Scientist: The target is a GAF domain-containing protein from Actinomycetes, possibly just one domain of it: MTPNGARVRSGQQGQSGQGGETALDAVDWASIHHTIEEEVGVVLFTVLRFTQGGEVMERIYSSHADEYPVGGTKQVATQVSPDWVAACRDSGEPFLGATPADLDRIFDDASTIKALGCGSILNVPIPGPDGAPLATVNMCAPEGTYTPTAQERAVQIIDTGVESAKQQGASA

The starting binder is a nanobody, numbered sequentially along its chain: EVQLVESGGGQVETGGSLRLSCQASGSTSNIGIMAWFRQRPGKEREFVATIIKKGNYTTYGSSVKGRFTISRDNAKSTVYLQMNSLKPEDTAVYYCYAVRRGSVSWGQGTQVTVSS

Predicted starting complex, target first:
């Protein structure tokens, strides 16, 4: 028989799943970045997490700290295009800006990106425990780098690296 | 660190051909992306062609597709741009570009002048 009539089921959520920030902090972003460099190709590699209910993005990893420092923020409503938001924040789908004209339309910092010789950007959202995106991995390279095969490979590399961090922290 | 030196520029008549070369030196292992850009008079620098080491995949700007061919010789750490059917609009400084471990290197540029 049940020893007491009350079961406490609250509070376990708070101990095991505290914030996407903790899960993202366990990821070895440098390892993912360097694998992308070797197998896919990238110039600028950043990771931005969503904060403030998805209204703000904060950079948590950067290959180019002088231009794109960790801790820098972007306002989602004004600094990326609505179709980027629909894919990366709302749907959790990878998003490609395939040409310099696409970059000009989508990103307010397109001129900085183009000054690195980049003409395309691939954004890969990272799902949280409920499926809602917690972050994006953002990869900039010359036009033509991110073919469909390259996009699939990049997603696979990122998913593997994120999953590895979950297994290392599975005691929660 | 990668240093890039372009050669093969010069003057040519409309319809002519030139072959540009760019030799990489220094730390040339693991150059994953090589490309050519150009800057036409009064314009911003623009993409011409890219070659990606993995798969030797090539991509071309729309204004040069079908006329220009990018290739690389890994043994010589060299990228080439074969430019055929040249037009006056192709007059520009052509820049070599390489990416090694995310680090971008630019050449100094070589002038191509296409006379009518």
């Amino acid at each position: 028989m049940t020893p007491n009539g009350a079961r406490v089921r609250s509070g376990q959520q708070g101990q095991s799943g505290q914030g996407g920030e903790t899960a993202l902090d366990a990821v070895d972003w440098a390892s993912i970045h360097h694998t992308i460099e070797e197998e896919v190709g990238v110039v600028l590699f950043t990771v931005l997490r969503f904060t403030q209910g998805g209204e703000v993005m904060e950079r948590i990893y950067s290959s180019h700290a002088d231009e794109y420092p960790v801790g820098g923020t972007k306002q989602v409503a004004t600094q990326v295009s609505p179709d980027w938001v629909a894919a990366c924040r709302d749907s959790g789908e990878p998003f490609l800006g395939a040409t310099p004209a696409d970059l000009d339309r989508i990103f307010d910092d397109a001129s900085t990106i183009k000054a690195l010789g980049c003409g395309s950007i691939l954004n890969v959202p990272i799902p949280g425990p409920d499926g809602a995106p917690l972050a994006t991995v953002n990869m900039c390279a010359p036009e033509g780098t991110y073919t469909p095969t390259a996009q699939e490979r990049a997603v696979q590399i990122i998913d593997t690296g994120v999953e590895s961090a979950k297994q290392q922290g599975a005691s929660a | 660190e990668v240093q890039l030196v372009e050669s093969g520029g010069g003057q040519v008549e409309t319809g002519g051909s030139l072959r540009l070369s760019c030799q990489a030196s220094g730390s040339t292992s693991n150059i994953g992306i090589m490309a050519w850009f150009r800057q036409r008079p009064g314009k911003e620098r623009e993409f011409v062609a890219t070659i990606i080491k993995k798969g030797n995949y090539t991509t071309y700007g729309s204004s040069v597709k079908g006329r220009f061919t990018i290739s690389r010789d890994n043994a010589k750490s060299t990228v080439y741009l074969q430019m055929n059917s040249l037009k006056p609009e192709d007059t520009a400084v052509y820049y070599c570009y390489a990416v090694r471990r995310g680090s971008v290197s630019w050449g100094q540029g070589t002038q191509v002048t296409v006379s009518s």

Where does it sit?

Colleague: On a target surface that includes helical His33, Glu37 to Val40 and Leu116, strand residue Val43, and loop residues Gly41, Gly117 and Pro142 to Thr145. The structures and binding changes all come from computational modelling, not measurement. Each step is compared with the reference, the best design so far.

Scientist: The first step puts serine in place of Val99 and leucine in place of Gly102, both in CDR3. The valine packs against target Val43, and the glycine's backbone hydrogen-bonds to target Glu37. What happens?

Colleague: Predicted binding is far weaker, with no reliable pose. Lost hydrophobic packing or crowding by leucine could be responsible.

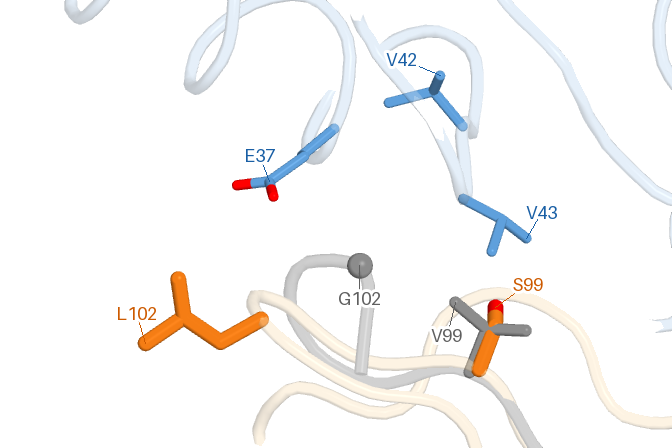
Serine at 99 and leucine at 102 near target Glu37 and Val43, with old side chains gray, new ones orange and target residues blue. Here and below, any dashes link polar atoms that lie close in one sampled model; only those that persist from model to model count as bonds in the text.

Scientist: What about leucine in place of Ile33 in CDR1, with lysine in place of Thr50 in CDR2? The isoleucine rests on target Gly41 and Pro142, while the threonine grazes Pro142 and Glu143.

Colleague: The pair is predicted to be very damaging, and the pose becomes uncertain. Leucine branches differently and lysine is long and charged, so either might fit poorly.

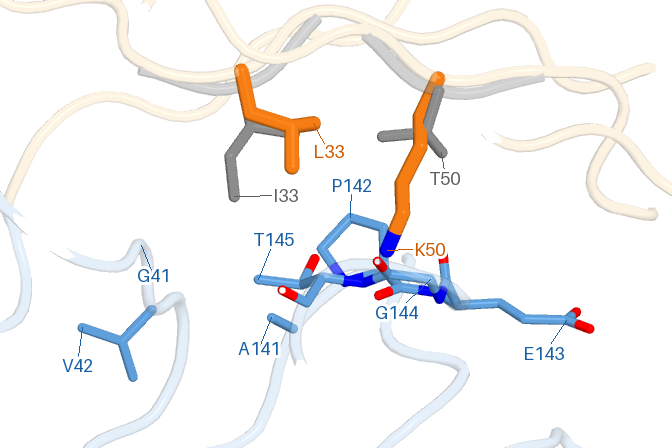
Leucine at 33 and lysine at 50 near target Gly41, Pro142 and Glu143.

Scientist: And phenylalanine in place of Ile52, the CDR2 residue against target Thr145, with serine in place of Gly102?

Colleague: Predicted binding is stronger, and this becomes the reference. Phe52 lies against target Glu39, Val40 and Gly41. Ser102 keeps the backbone bond to Glu37, packs on Val43, and adds hydrogen bonds to target His33, Glu37 and the Val43 backbone. Binder Lys53 also gains a salt bridge to target Glu38. The broad ring and small hydroxyl may both help, but their contributions aren't separated.

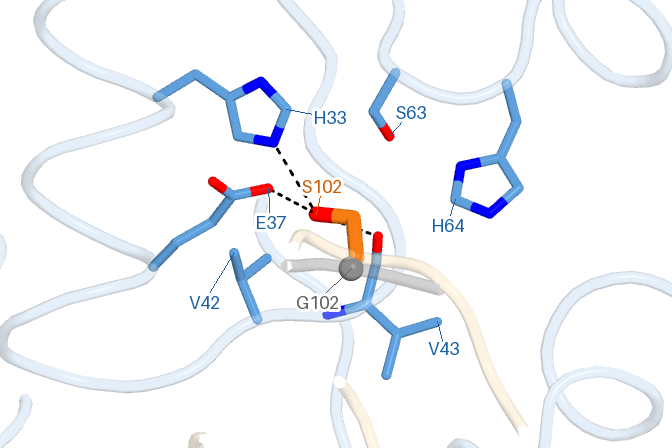
Serine at 102 among target His33, Glu37 and Val43.

Scientist: Suppose we put tyrosine in place of Val99, on target Val43, and arginine in place of Ser102, with its new hydrogen bonds.

Colleague: That is predicted to weaken binding greatly, leaving no dependable pose. Arginine could in principle pair with target Glu37, but both replacements may be too large.

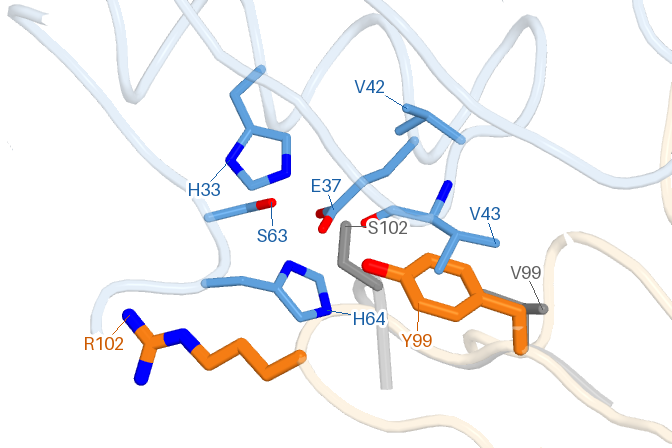
Tyrosine at 99 and arginine at 102 near target His33, Glu37 and Val43.

Scientist: Tyr97 in CDR3 hydrogen-bonds to the backbone of target Leu116 and packs against Gly117 and Pro142. How does phenylalanine in place of Tyr97 fare?

Colleague: Predicted binding is weaker. The ring keeps both packing partners, but the hydrogen bond disappears. Since only the hydroxyl is removed, that bond probably matters.

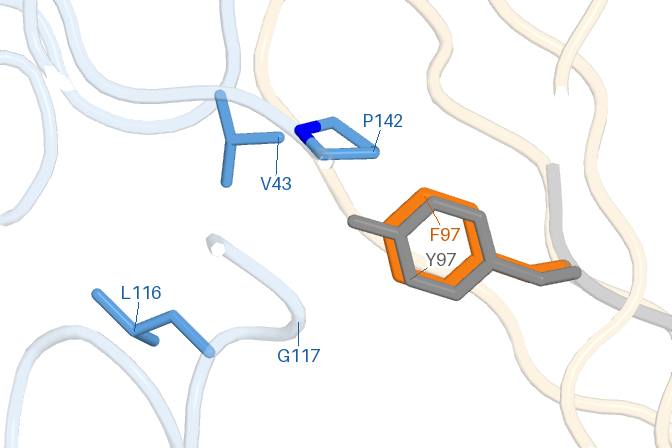
Phenylalanine at 97 beside target Leu116, Gly117 and Pro142.

Scientist: Ile33 and Tyr97 both touch target Pro142. What about phenylalanine in place of Ile33 and valine in place of Tyr97?

Colleague: Together they are predicted to be severely damaging, with no clear pose. Valine lacks the hydroxyl and the ring's reach, and phenylalanine may crowd its neighbors.

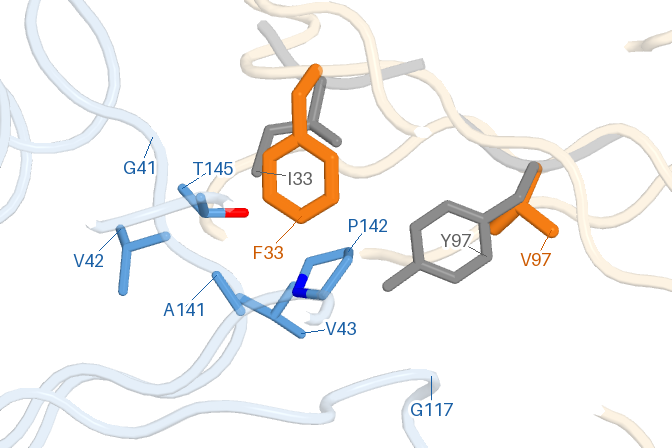
Phenylalanine at 33 and valine at 97 near target Gly41, Gly117 and Pro142.

Scientist: Take lysine in place of Ile33, against target Gly41 and Pro142, and aspartate in place of Ser102, bonded to target His33 and Glu37.

Colleague: Predicted binding is much weaker, and the model settles on no pose. Lysine would bring charge to a nonpolar contact, and aspartate could repel Glu37. Either might explain it.

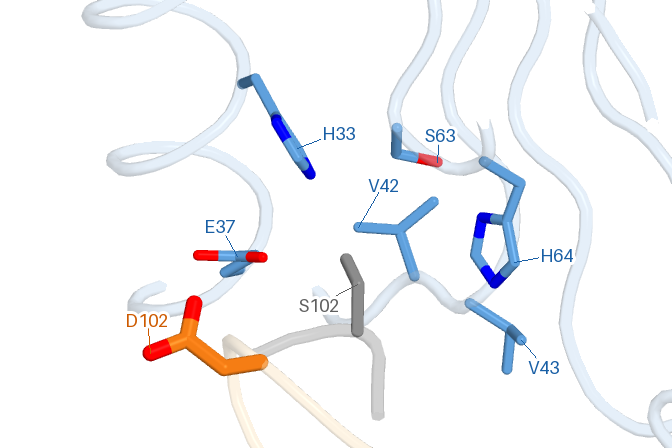
Aspartate at 102 near target His33, Glu37 and Val43.

Scientist: What does phenylalanine in place of Ser102 do alone, where serine hydrogen-bonds and packs on target Val43?

Colleague: It is predicted to weaken binding sharply, without a trustworthy pose. The ring cannot make serine's side-chain hydrogen bonds and probably doesn't fit this polar niche.

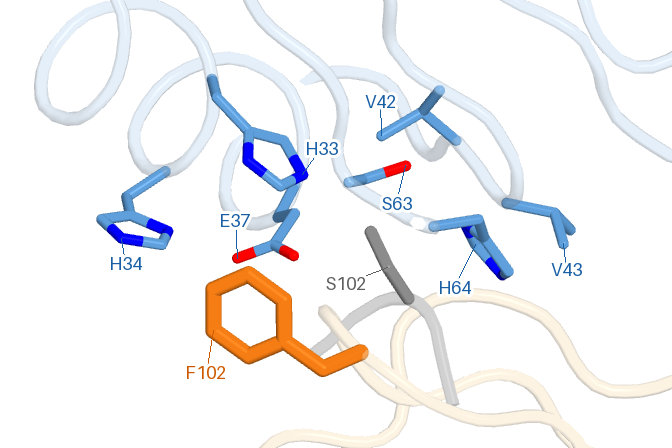
Phenylalanine at 102 near target His33, Glu37, Val43 and His64.

Scientist: Lys53 in CDR2 packs against target Glu38 and forms a salt bridge with it. What about arginine in place of Lys53?

Colleague: The edit is predicted to be tolerated, with about the same result, so the reference stays. Arginine only brushes Glu38, which suggests the salt bridge contributes little.

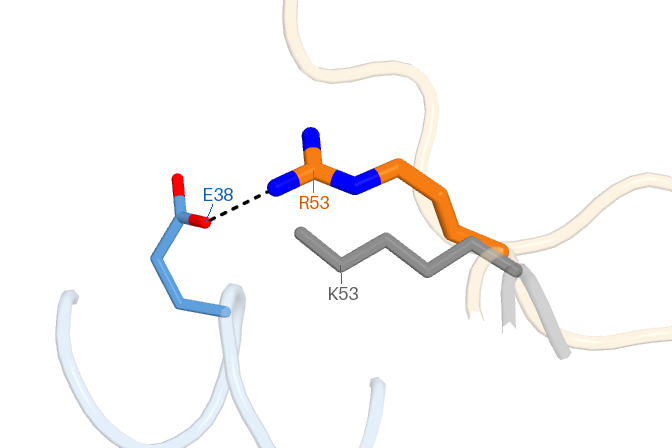
Arginine at 53 beside target Glu38.

Scientist: Now combine arginine in place of Lys53 with proline in place of Val104, a CDR3 residue that packs on target Val43.

Colleague: Predicted binding is far stronger, and both edits enter the reference. Arg53 has no lasting target contact, while Pro104 still packs on Val43. Since arginine alone changes little, proline probably drives the gain. The contacts don't explain it, though proline may stiffen the loop in a useful shape.

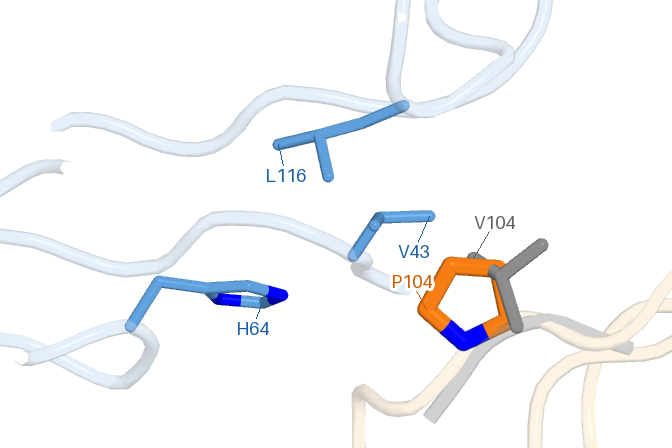
Proline at 104 near target Val43, His64 and Leu116.

Scientist: In this reference, Tyr57 of CDR2 only skims target Ala150. How about serine in place of Tyr57?

Colleague: That is predicted to be advantageous and is carried forward. Serine makes no persistent contact with the target, so the reason is unclear. Perhaps the ring is unhelpful bulk at the rim.

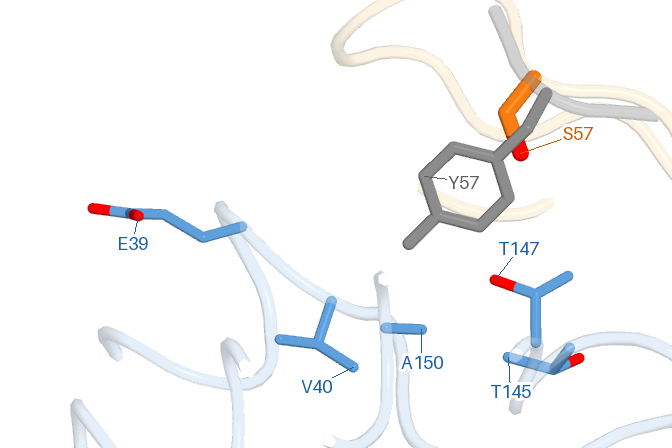
Serine at 57 with target Thr145, Thr147 and Ala150.

Scientist: Next, serine in place of Tyr97 and glutamine in place of Ser102. Tyr97 still bonds to target Leu116, and Ser102 now bonds to target His33, Glu37 and, through its own backbone, His64.

Colleague: Predicted binding is far weaker, and no convincing pose emerges. Both replacements can hydrogen-bond, but serine is probably too short to stand in for tyrosine, and glutamine may be too long.

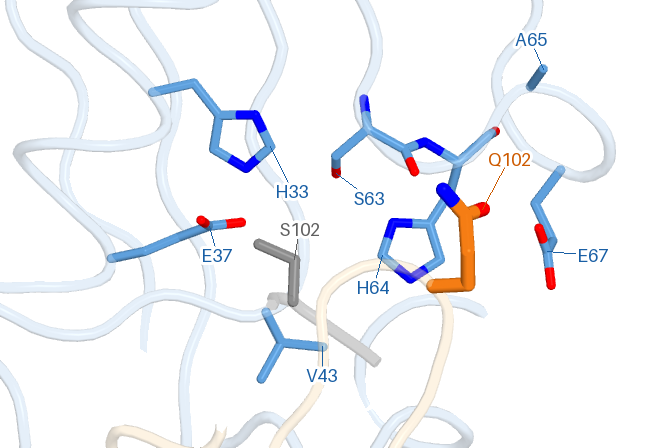
Glutamine at 102 near target His33, Glu37 and His64.

Scientist: Ser102 and Pro104 both lean on target Val43. What about methionine in place of Ser102 and tyrosine in place of Pro104?

Colleague: They are predicted to weaken binding greatly, and the pose is uncertain. Losing the hydroxyl at 102, losing proline's rigidity or adding bulk could each contribute.

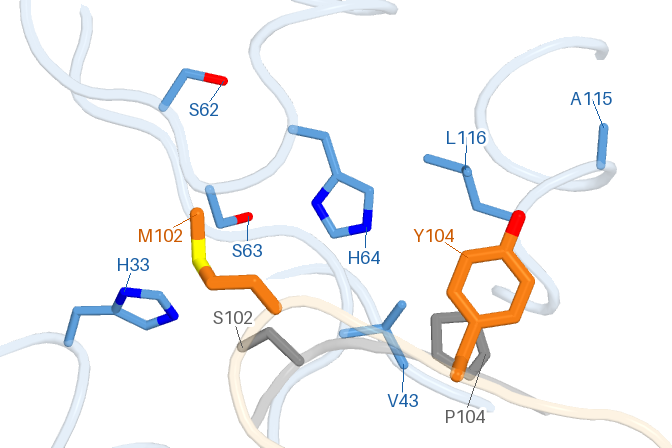
Methionine at 102 and tyrosine at 104 near target His33, Val43, His64 and Leu116.

Scientist: And methionine in place of Ile33, which now touches target Gly41, Val42 and Pro142, with glycine in place of the hydrogen-bonding Ser102?

Colleague: The combination is predicted to be very damaging, with no reliable pose. Glycine gives up the hydroxyl, yet the starting design docks with it. That casts suspicion on the flexible methionine, without isolating it.

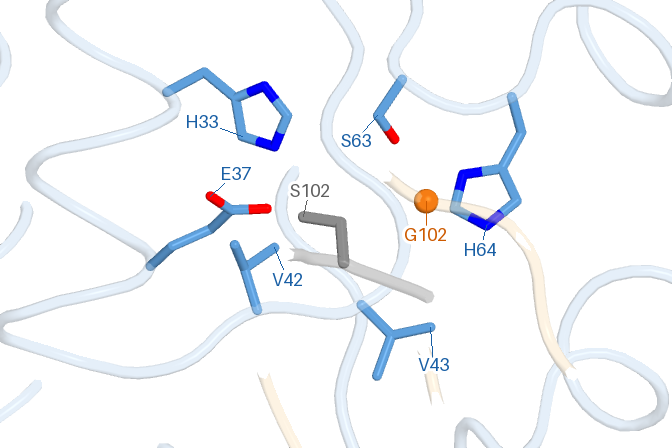
Glycine at 102 near target His33, Glu37 and His64.

Scientist: How does tryptophan in place of Val99, against target Val43, turn out?

Colleague: Predicted binding is much weaker, and the model cannot place the binder with confidence. Tryptophan is hydrophobic too, so its size is the likely problem.

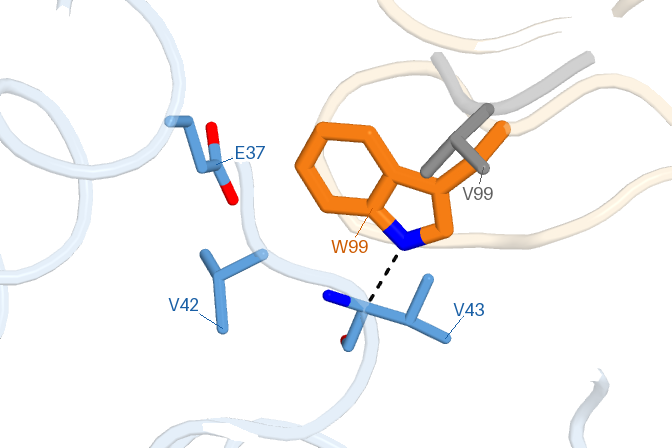
Tryptophan at 99 near target Glu37, Val42 and Val43.

Scientist: What about phenylalanine in place of Tyr97 and arginine in place of Ser102, the residues bonded to target Leu116 and Glu37 respectively?

Colleague: That is predicted to weaken binding severely, leaving no clear pose. Phenylalanine alone costs less and stays docked in an earlier reference, so crowding by arginine probably adds to the loss.

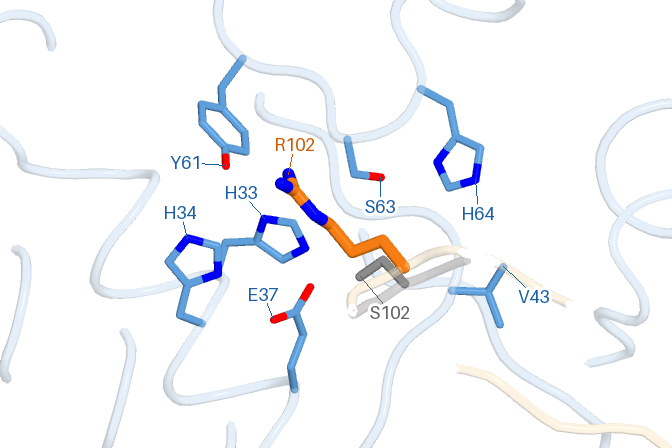
Arginine at 102 near target His33, Glu37 and His64.

Scientist: Which design is best overall?

Colleague: The one carrying Phe52, Arg53, Ser57, Ser102 and Pro104. Its predicted binding is far stronger than the start's, and its modelled interface is confident. Its sequence is: EVQLVESGGGQVETGGSLRLSCQASGSTSNIGIMAWFRQRPGKEREFVATIFRKGNSTTYGSSVKGRFTISRDNAKSTVYLQMNSLKPEDTAVYYCYAVRRSSPSWGQGTQVTVSS

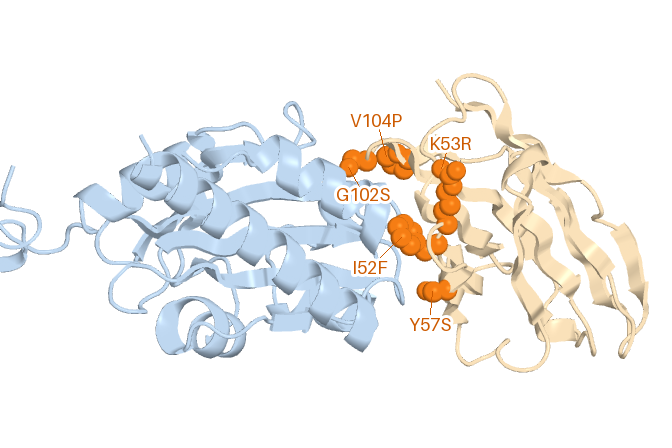
The final complex, with the target pale blue, the binder pale orange and side chains that differ from the start as orange spheres.

Scientist: So what does this target want from a binder?

Colleague: The predictions favor a close-fitting CDR3: tyrosine at 97 to reach the backbone of target Leu116, compact valine at 99 and proline at 104 against target Val43, and a small hydroxyl at 102 beside target His33 and Glu37.

Around that, they favor Ile33 on target Gly41, Val42 and Pro142, and Phe52 across target Glu38 to Gly41, though neither position is edited alone. Small serine is preferred to tyrosine at 57, and lysine or arginine serves at 53. Untested support comes from binder Phe37 and Trp106 on target Gly117, Phe47 on target Glu143, Thr59 bonded to the backbone of target Gly144, and Lys54 paired with target Glu39.

The things to avoid are bulk at 99 or 102, loss of the hydroxyl at 97 and, less certainly, charge at 33 or 102.